# Reading a minibinder's interface with a 5'-nucleotidase

The starting design is a 67-residue minibinder that rests a helix and a strand against a 5'-nucleotidase from the Klebsiella/Raoultella group, possibly a single domain of the enzyme. All structures and binding changes here are a computational model's predictions, not observations.

Target sequence: MGVLKDAPPDLVISGVNDGPNTGMAQVNSGTVSAAARAVRYGFPAIAASIGYRFTEEEMKNKWPSTHKYWPDSVDYVVSLVDKLNAAHKPGSPIMPQGAGLSINYPPLPSAEIKGVHYIENEQFPVPQIGYELLADGTAKQTMNPEAMKPAEGDNDSGWLNKGYITYTLFDGSWNAPHYQAQFEALLGK

Starting design: AKAVVDDDGKIVGFSNEDEDDPDNKYELVFVVSPTFPHSSPVRITSDVLRAILENLPNAIVVLRPRR

Predicted starting complex, target first:
Amino acid sequence: MGVLKDAPPDLVISGVNDGPNTGMAQVNSGTVSAAARAVRYGFPAIAASIGYRFTEEEMKNKWPSTHKYWPDSVDYVVSLVDKLNAAHKPGSPIMPQGAGLSINYPPLPSAEIKGVHYIENEQFPVPQIGYELLADGTAKQTMNPEAMKPAEGDNDSGWLNKGYITYTLFDGSWNAPHYQAQFEALLGK
Amino acid sequence: AKAVVDDDGKIVGFSNEDEDDPDNKYELVFVVSPTFPHSSPVRITSDVLRAILENLPNAIVVLRPRR
């Protein structure tokens, strides 16, 4: 098998996903996980998602804005890939090798999108789901009501809710080496 | 290549038409989706990529740039 060849890596696109992958959803996401796996195998990768408008009417009607602006989100992703293709040096990767990009597209007409905002995935987001133990000993999955409110603040979910396309760059790793000094101090090293 | 669709507009395959079209900017190496996996390499335009992403939600698409 020629799996050890070092040819320039292809681009992996995972998406488009029905629903945002910001906040805690990024951690739980099959869409982002597929892109992260590709990055770990040495392929540059894009995970693409279209968000929700968090209102009672939208939830009741199964997110009509998301489906209405689905084609716009696809057009955006294709245009981005075309731009990257035109810009890269032939024979080089279309995106930096080892980089993943998670794109979240607001469910708005393109004319109402306020721009692109680079933002880290929120480190301590509101949990998306919980579990309730029932009287018969089984567990019921519940939706956290706070997670169904429109997001606010200077975080990925908040910028998406303000009408920005959000870009979160990632490397697919679970590393936080900047904590090493604190941990060594705790242990007397 | 051109997307082949069924009577409901769902992508069911790709034809080898227009393989020499200079707008074939990508080689489609691989597609996996919950509804229609495709694994045969074909040369595609941006419009075919758009059709894939629009009509195959949650797809995994592997592209090779041709330039």

The binder's sixth strand pairs with the target's backbone, joining binder Ala59, Val61 and Leu63 to target Gly15, Ile13 and Leu11. Alongside, the binder's helix lies against the target helix that carries Val74, Asp75, Val78 and Asp82. Binder Tyr26, on the third strand, meets the far end of that target helix.

Each trial mutates the binder and compares it with the reference, the best design so far.

## The helix and its neighbours

What verdict describes the predicted effect on binding of Tyr26→Arg, Arg50→Trp and Leu63→Lys?

Decline, and a large one. The variant has no reliable placement on the target, so only the old contacts can guide us. Tyr26 lies against target Val81 and Asn85 and hydrogen-bonds to Asp82. Arg50, in the helix, forms a salt bridge with target Asp75 that tryptophan cannot make. Leu63 pairs through its backbone, which lysine could also do, though it adds a charge. Any of these could contribute, and the starting design remains the reference.

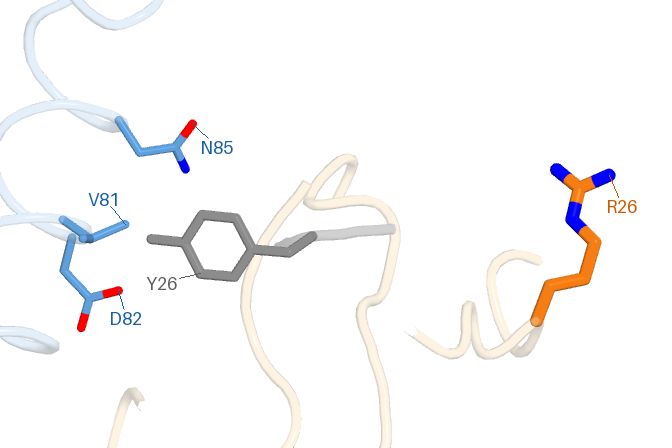
Tyr26→Arg near target Val81, Asp82 and Asn85, with the variant laid onto the earlier design's pose, the old side chain gray, the new one orange and target residues blue. Throughout, dashed lines are the polar contacts of just the one model drawn; the text follows the consensus of the predictions, so the two can differ.

Is a gain, a loss or no change expected from Leu53→Gln, Asn58→His and Arg67→Leu?

A large loss, with no dependable binding pose. In the reference, helix residue Leu53 covers target Val74, a greasy contact that polar glutamine probably suits less well. Asn58, in the following loop, hydrogen-bonds to target Thr31 and pairs with the backbone of Val16. Arg67, at the tail, only grazes the target. The three effects cannot be separated, and all three mutations are dropped.

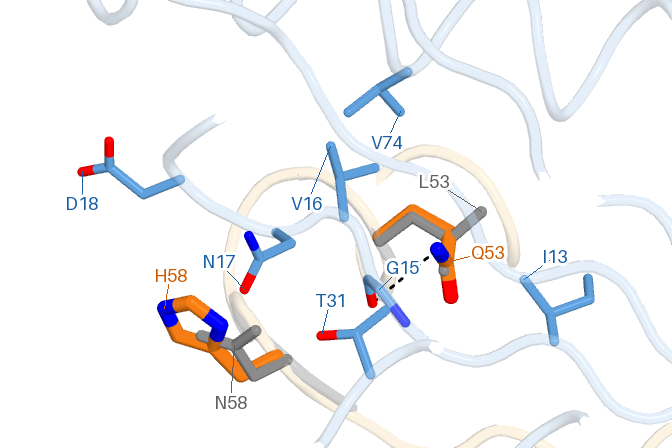
Leu53→Gln and Asn58→His, with target residues including Val16, Thr31 and Val74.

How does Leu49→Gln alter the binder's predicted recognition of the target?

Recognition worsens sharply, and the model no longer settles on a pose. This time one mutation is responsible. Leu49 sits in the helix against target Val78. Glutamine is similar in size, but its amide needs hydrogen-bond partners that a valine side chain cannot supply. The likely lesson is that this position needs to be hydrophobic, and leucine stays.

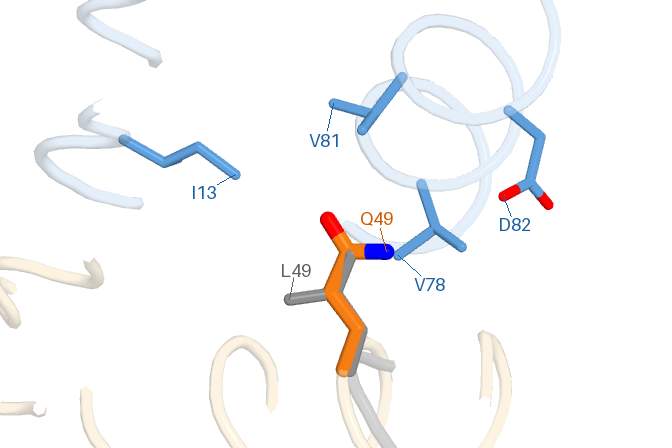
Leu49→Gln beside target Ile13, Val78, Val81 and Asp82.

True or false: a variant with Leu53→Lys and Glu54→Asp is predicted to outperform the reference.

False, it is predicted to underperform badly, with no trustworthy pose. Lysine puts a charge where leucine meets target Val74. Glu54 lies along target Pro71 and Val74 while its backbone hydrogen-bonds to Trp70. Aspartate keeps the charge, but is shorter and less favorable in a helix. Either change could unsettle this end of the helix, and neither is kept.

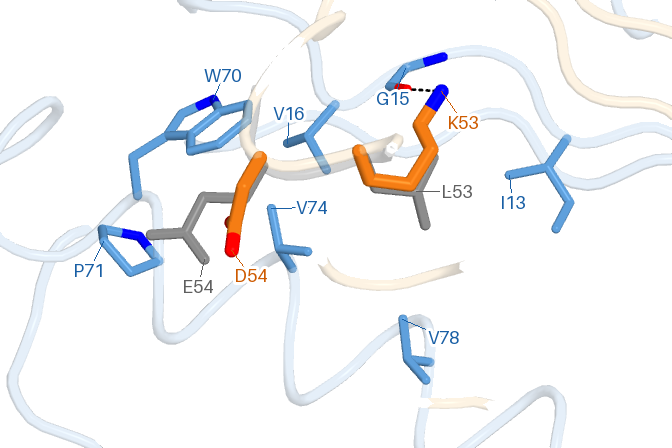
Leu53→Lys and Glu54→Asp, with target residues including Trp70, Pro71 and Val74.

## Loops, strands and the helix face

Would Ser40→Gly be likely to compromise the binder's hold on the target?

Unlikely; the hold is predicted to tighten. Neither serine nor glycine makes a lasting target contact from this loop, so contacts do not explain the gain. Glycine allows backbone angles that other residues find costly, which might ease the binder's own fold. Gly40 joins the reference.

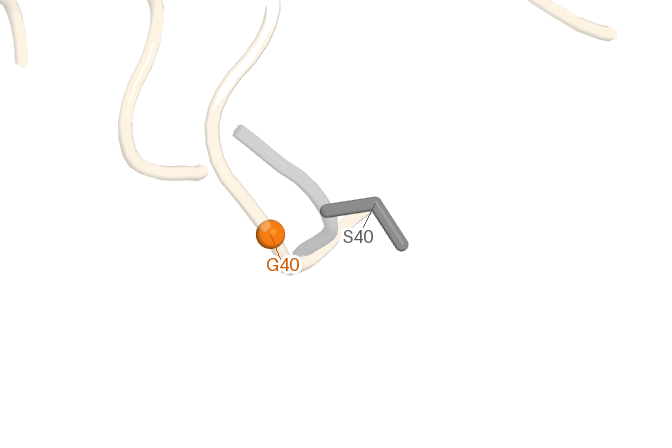
Ser40→Gly, with no target residue close enough to be drawn.

What do Leu49→Phe, Ala59→Val and Ile60→Val do to modelled binding?

Decline. Phe49 reaches beyond target Val78 to Ile13 and Val81, and Val59 preserves the strand's backbone bond to target Gly15. However, the shorter Val60 only brushes target Ala34, where isoleucine was seated. Binder Leu53 and Leu63 gain packing, while Glu54 loses its bond to target Trp70. The larger ring may shift the helix, or the smaller residue at 60 may leave a gap. More contacts need not mean a better design, and the reference stands.

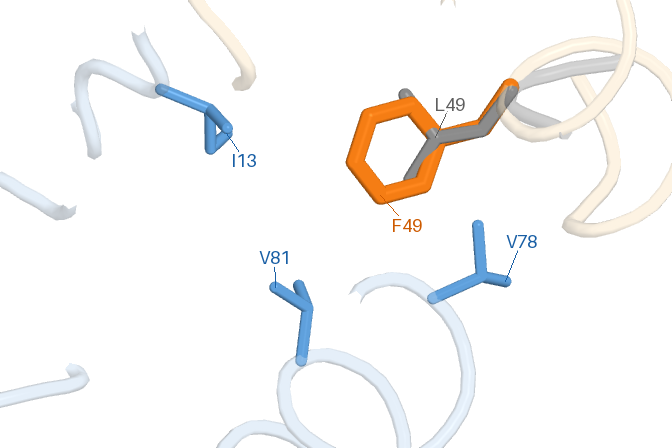
Leu49→Phe among target Ile13, Val78 and Val81.

Does the model predict a gain, a loss or no change from Tyr26→Val and Leu56→Tyr?

A large loss. Here the variant still has a pose to inspect. Val26 scarcely reaches target Val81 and Asn85, and without a hydroxyl it gives up tyrosine's hydrogen bonds to Val81 and Asp82. The binder's Arg67 also lets go of target Asn85, His88 and Pro90, and new contacts from Lys25, Leu49 and Leu53 do not compensate. Loop position 56 merely skims target Gly15 before and after. Losing Tyr26 is the likelier cause, though it is not tested alone. Both mutations are discarded.

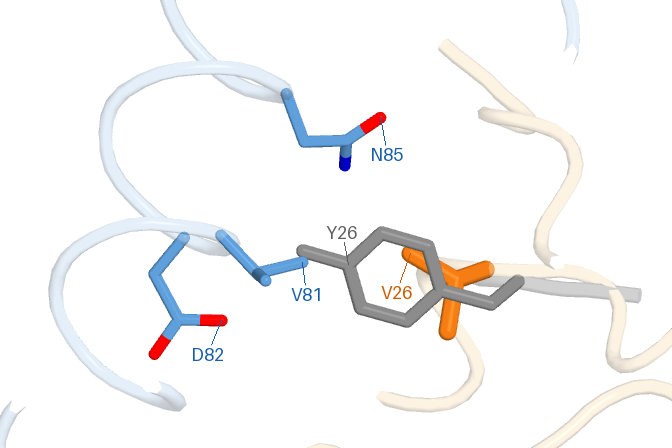
Tyr26→Val facing target Val81, Asp82 and Asn85.

What happens to computed recognition with Tyr26→Asn, Glu54→Ile and Val62→Arg?

It worsens greatly, and the binder's position becomes uncertain. Asparagine can hydrogen-bond but lacks tyrosine's reach and broad ring. Branched isoleucine is a poorer helix former than Glu54. In the paired strand, Val62 touches target Asp10, so arginine might seem a natural partner, but no pose supports such a salt bridge. The reference is unchanged.

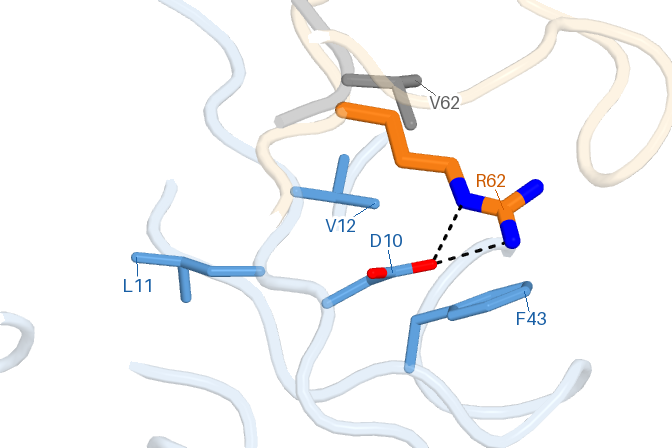
Val62→Arg near target Asp10, Leu11, Val12 and Phe43.

## Around the paired strand

True or false: Pro37→Arg with Pro65→Leu would be expected to bind better than the reference.

True, it is expected to outperform it. Pro65, at the end of the paired strand, rests on target Ile94. Leu65 keeps that contact, adds packing on Asp10, Asn85 and His88, and makes a backbone hydrogen bond to Asp10. Proline has no backbone NH to donate, so replacing it plausibly extends the strand's bonding.

Binder Val62 shifts from target Asp10 to Pro9 and Val12, and Leu49 picks up Ile13. Arg64 loses its salt bridge to target Asp10, and Tyr26 its bond to Val81. Position 37, in the fourth strand, has no stable target contact either way, though it could matter to the fold. Both mutations are carried forward.

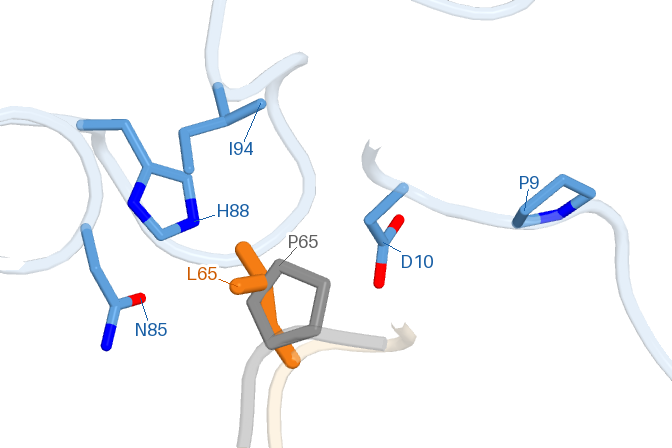
Pro65→Leu with target Pro9, Asp10, Asn85, His88 and Ile94.

Are Val29→Leu, Val62→Tyr and Arg66→Leu likely to weaken the hold?

No, the modelled hold tightens. On the third strand, Val29 hardly meets target Val3, whereas the longer leucine settles against Pro9. Tyr62 retains target Pro9 and Val12 and extends to Leu4. Both larger side chains seem to cover a hydrophobic patch near the target's N-terminus. Binder Leu53 also gains target Ile13, and Arg67 gains Ala86, while loop position 66 stays clear of the target. The three enter the reference together and share the credit.

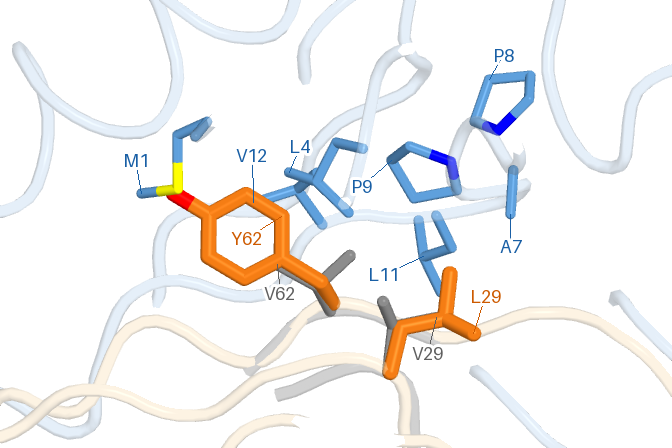
Val62→Tyr and Val29→Leu, with target residues including Leu4, Pro9 and Val12.

Which word sums up the predicted change in binding from Glu19→Ala?

None, or very nearly. This loop position makes no persistent target contact with either side chain, so its charge appears to matter little. The reference keeps Glu19.

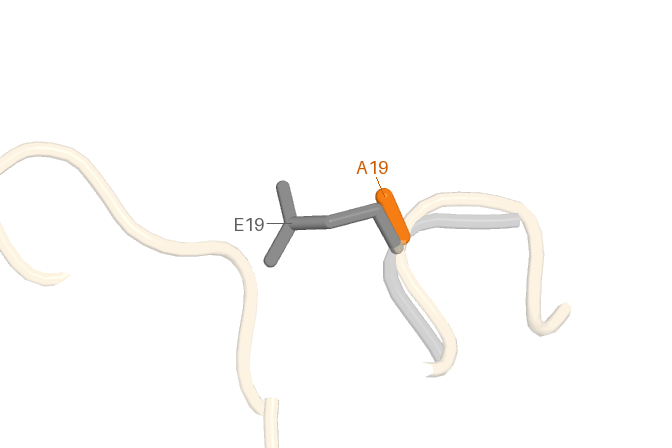
Glu19→Ala, with no target residue near enough to appear.

Gain, loss or no change in predicted binding from Tyr26→Lys, Leu49→Asp and Arg50→Tyr?

Loss, by a wide margin and without a credible pose. Lysine lacks the ring that Tyr26 lays on target Val81. Aspartate brings a charge to the spot where Leu49 meets target Ile13 and Val78, and where even neutral glutamine fares badly. Tyrosine cannot replace the salt bridge from Arg50 to target Asp75. None is retained.

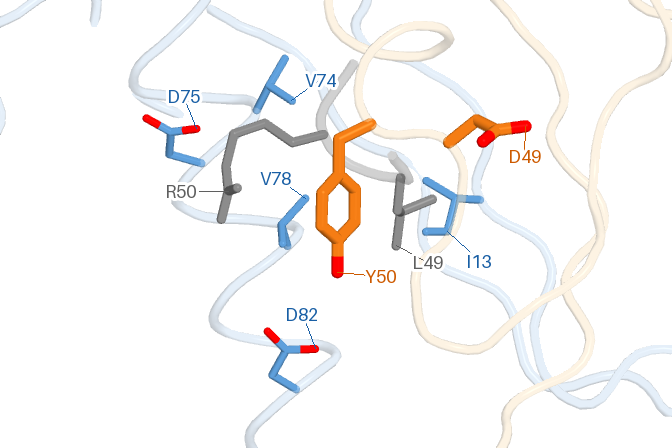
Arg50→Tyr and Leu49→Asp opposite target Ile13, Val74, Asp75, Val78 and Asp82.

## The rim of the interface

How do Val5→Tyr, Ser39→Glu and Val48→Leu alter recognition in the model?

Recognition improves. Positions 5, in the first strand, and 48, in the helix, make no steady contact with the target before or after. Glu39, in the fourth strand, gains only a glancing touch on target Val3. The contacts leave the gain unexplained, although leucine generally suits a helix better than valine does. All three pass into the reference.

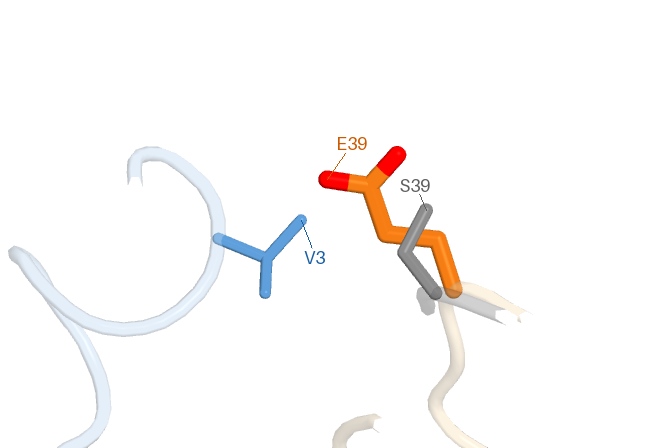
Ser39→Glu near target Val3.

True or false: Lys25→Leu would beat the reference in predicted binding.

False, the two roughly tie. Although it neighbours Tyr26 on the third strand, position 25 only brushes target Asp82 and Asn85 with either side chain. The lysine forms no salt bridge there, so there seems little to lose by replacing it. Lys25 stays.

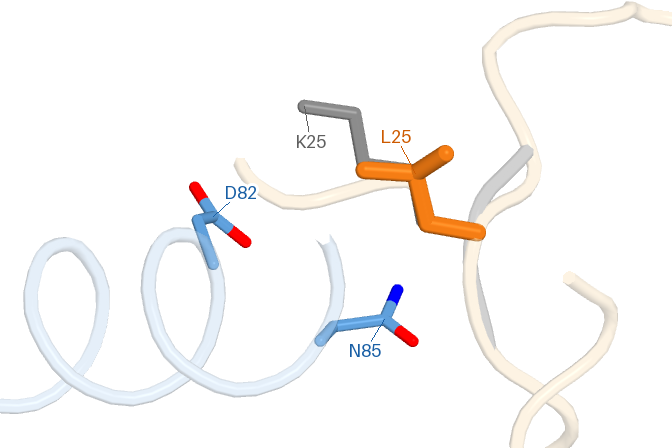
Lys25→Leu beside target Asp82 and Asn85.

Would Tyr26→Arg, Leu29→His and Leu65→Tyr be expected to compromise the hold?

Yes, severely, and no convincing pose emerges. Arginine again displaces the tyrosine that meets target Val81 and Asp82. Histidine brings polarity to the contact of Leu29 with target Leu4 and Pro9. Tyrosine may be too bulky where Leu65 fits among target Asp10, His88 and Ile94. The blame cannot be divided, and the reference stands.

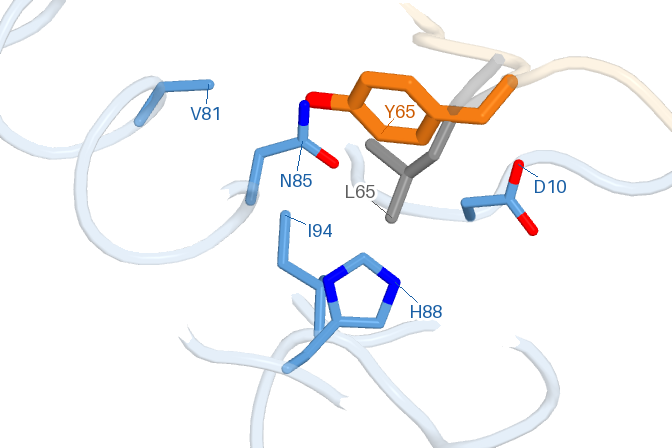
Leu65→Tyr with target Asp10, Val81, Asn85, His88 and Ile94.

How much do Phe30→Tyr and Leu65→Val change computed binding?

Negligibly. On the third strand, Tyr30 rests on target Met1, which phenylalanine only grazes. Val65 keeps the backbone bond and packing with target Asp10, and trades His88 and Ile94 for Asn85. That backbone bond may matter more than the exact side chain, or the two mutations may offset each other. Neither is adopted.

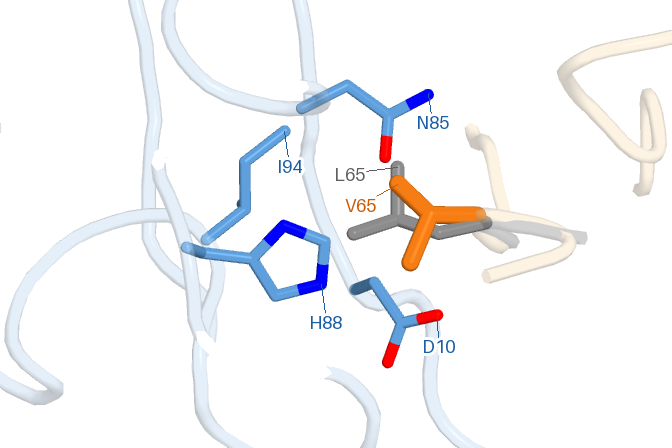
Leu65→Val with target Asp10, Asn85, His88 and Ile94.

## The whole interface

The best design overall is the reference formed by the trial of Val5→Tyr, Ser39→Glu and Val48→Leu. It also carries Val29→Leu, Pro37→Arg, Ser40→Gly, Val62→Tyr, Pro65→Leu and Arg66→Leu. It is predicted to bind far better than the starting design, with a confidently modelled interface.

Final design: AKAVYDDDGKIVGFSNEDEDDPDNKYELLFVVSPTFRHEGPVRITSDLLRAILENLPNAIVYLRLLR

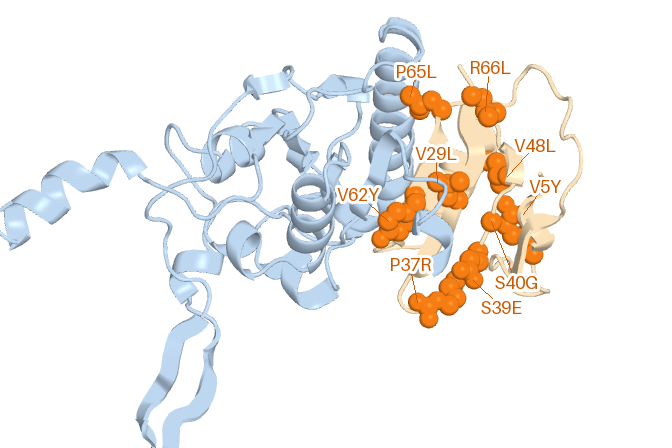
The whole final complex, with the target pale blue, the binder pale orange and the side chains that differ from the start as orange spheres.

The predictions favor a binder that pairs its backbone, from Asn58 to Leu63, with the target's stretch from Asp10 to Val16. They favor a non-proline residue such as leucine at 65, able to bond to target Asp10. Large, mostly hydrophobic side chains at 29 and 62 cover target Leu4 and Pro9, and Ile60 rests on target Ala34.

On the helix, they favor leucines at 49 and 53 against target Val78, Val74 and Ile13, arginine at 50 for target Asp75, and Glu54 beside target Trp70 and Pro71. Tyr26 supplies both a ring for target Val81 and a hydroxyl for Asp82, which binder Ser46 also bonds.

The predictions most directly disfavor a polar residue at 49. Every variant that replaces Tyr26 or Arg50, or makes 53 polar, is also predicted to bind far worse, though always with other mutations present. Positions 19 and 25 appear tolerant, and the gain from Gly40 suggests that residues away from the target deserve attention too.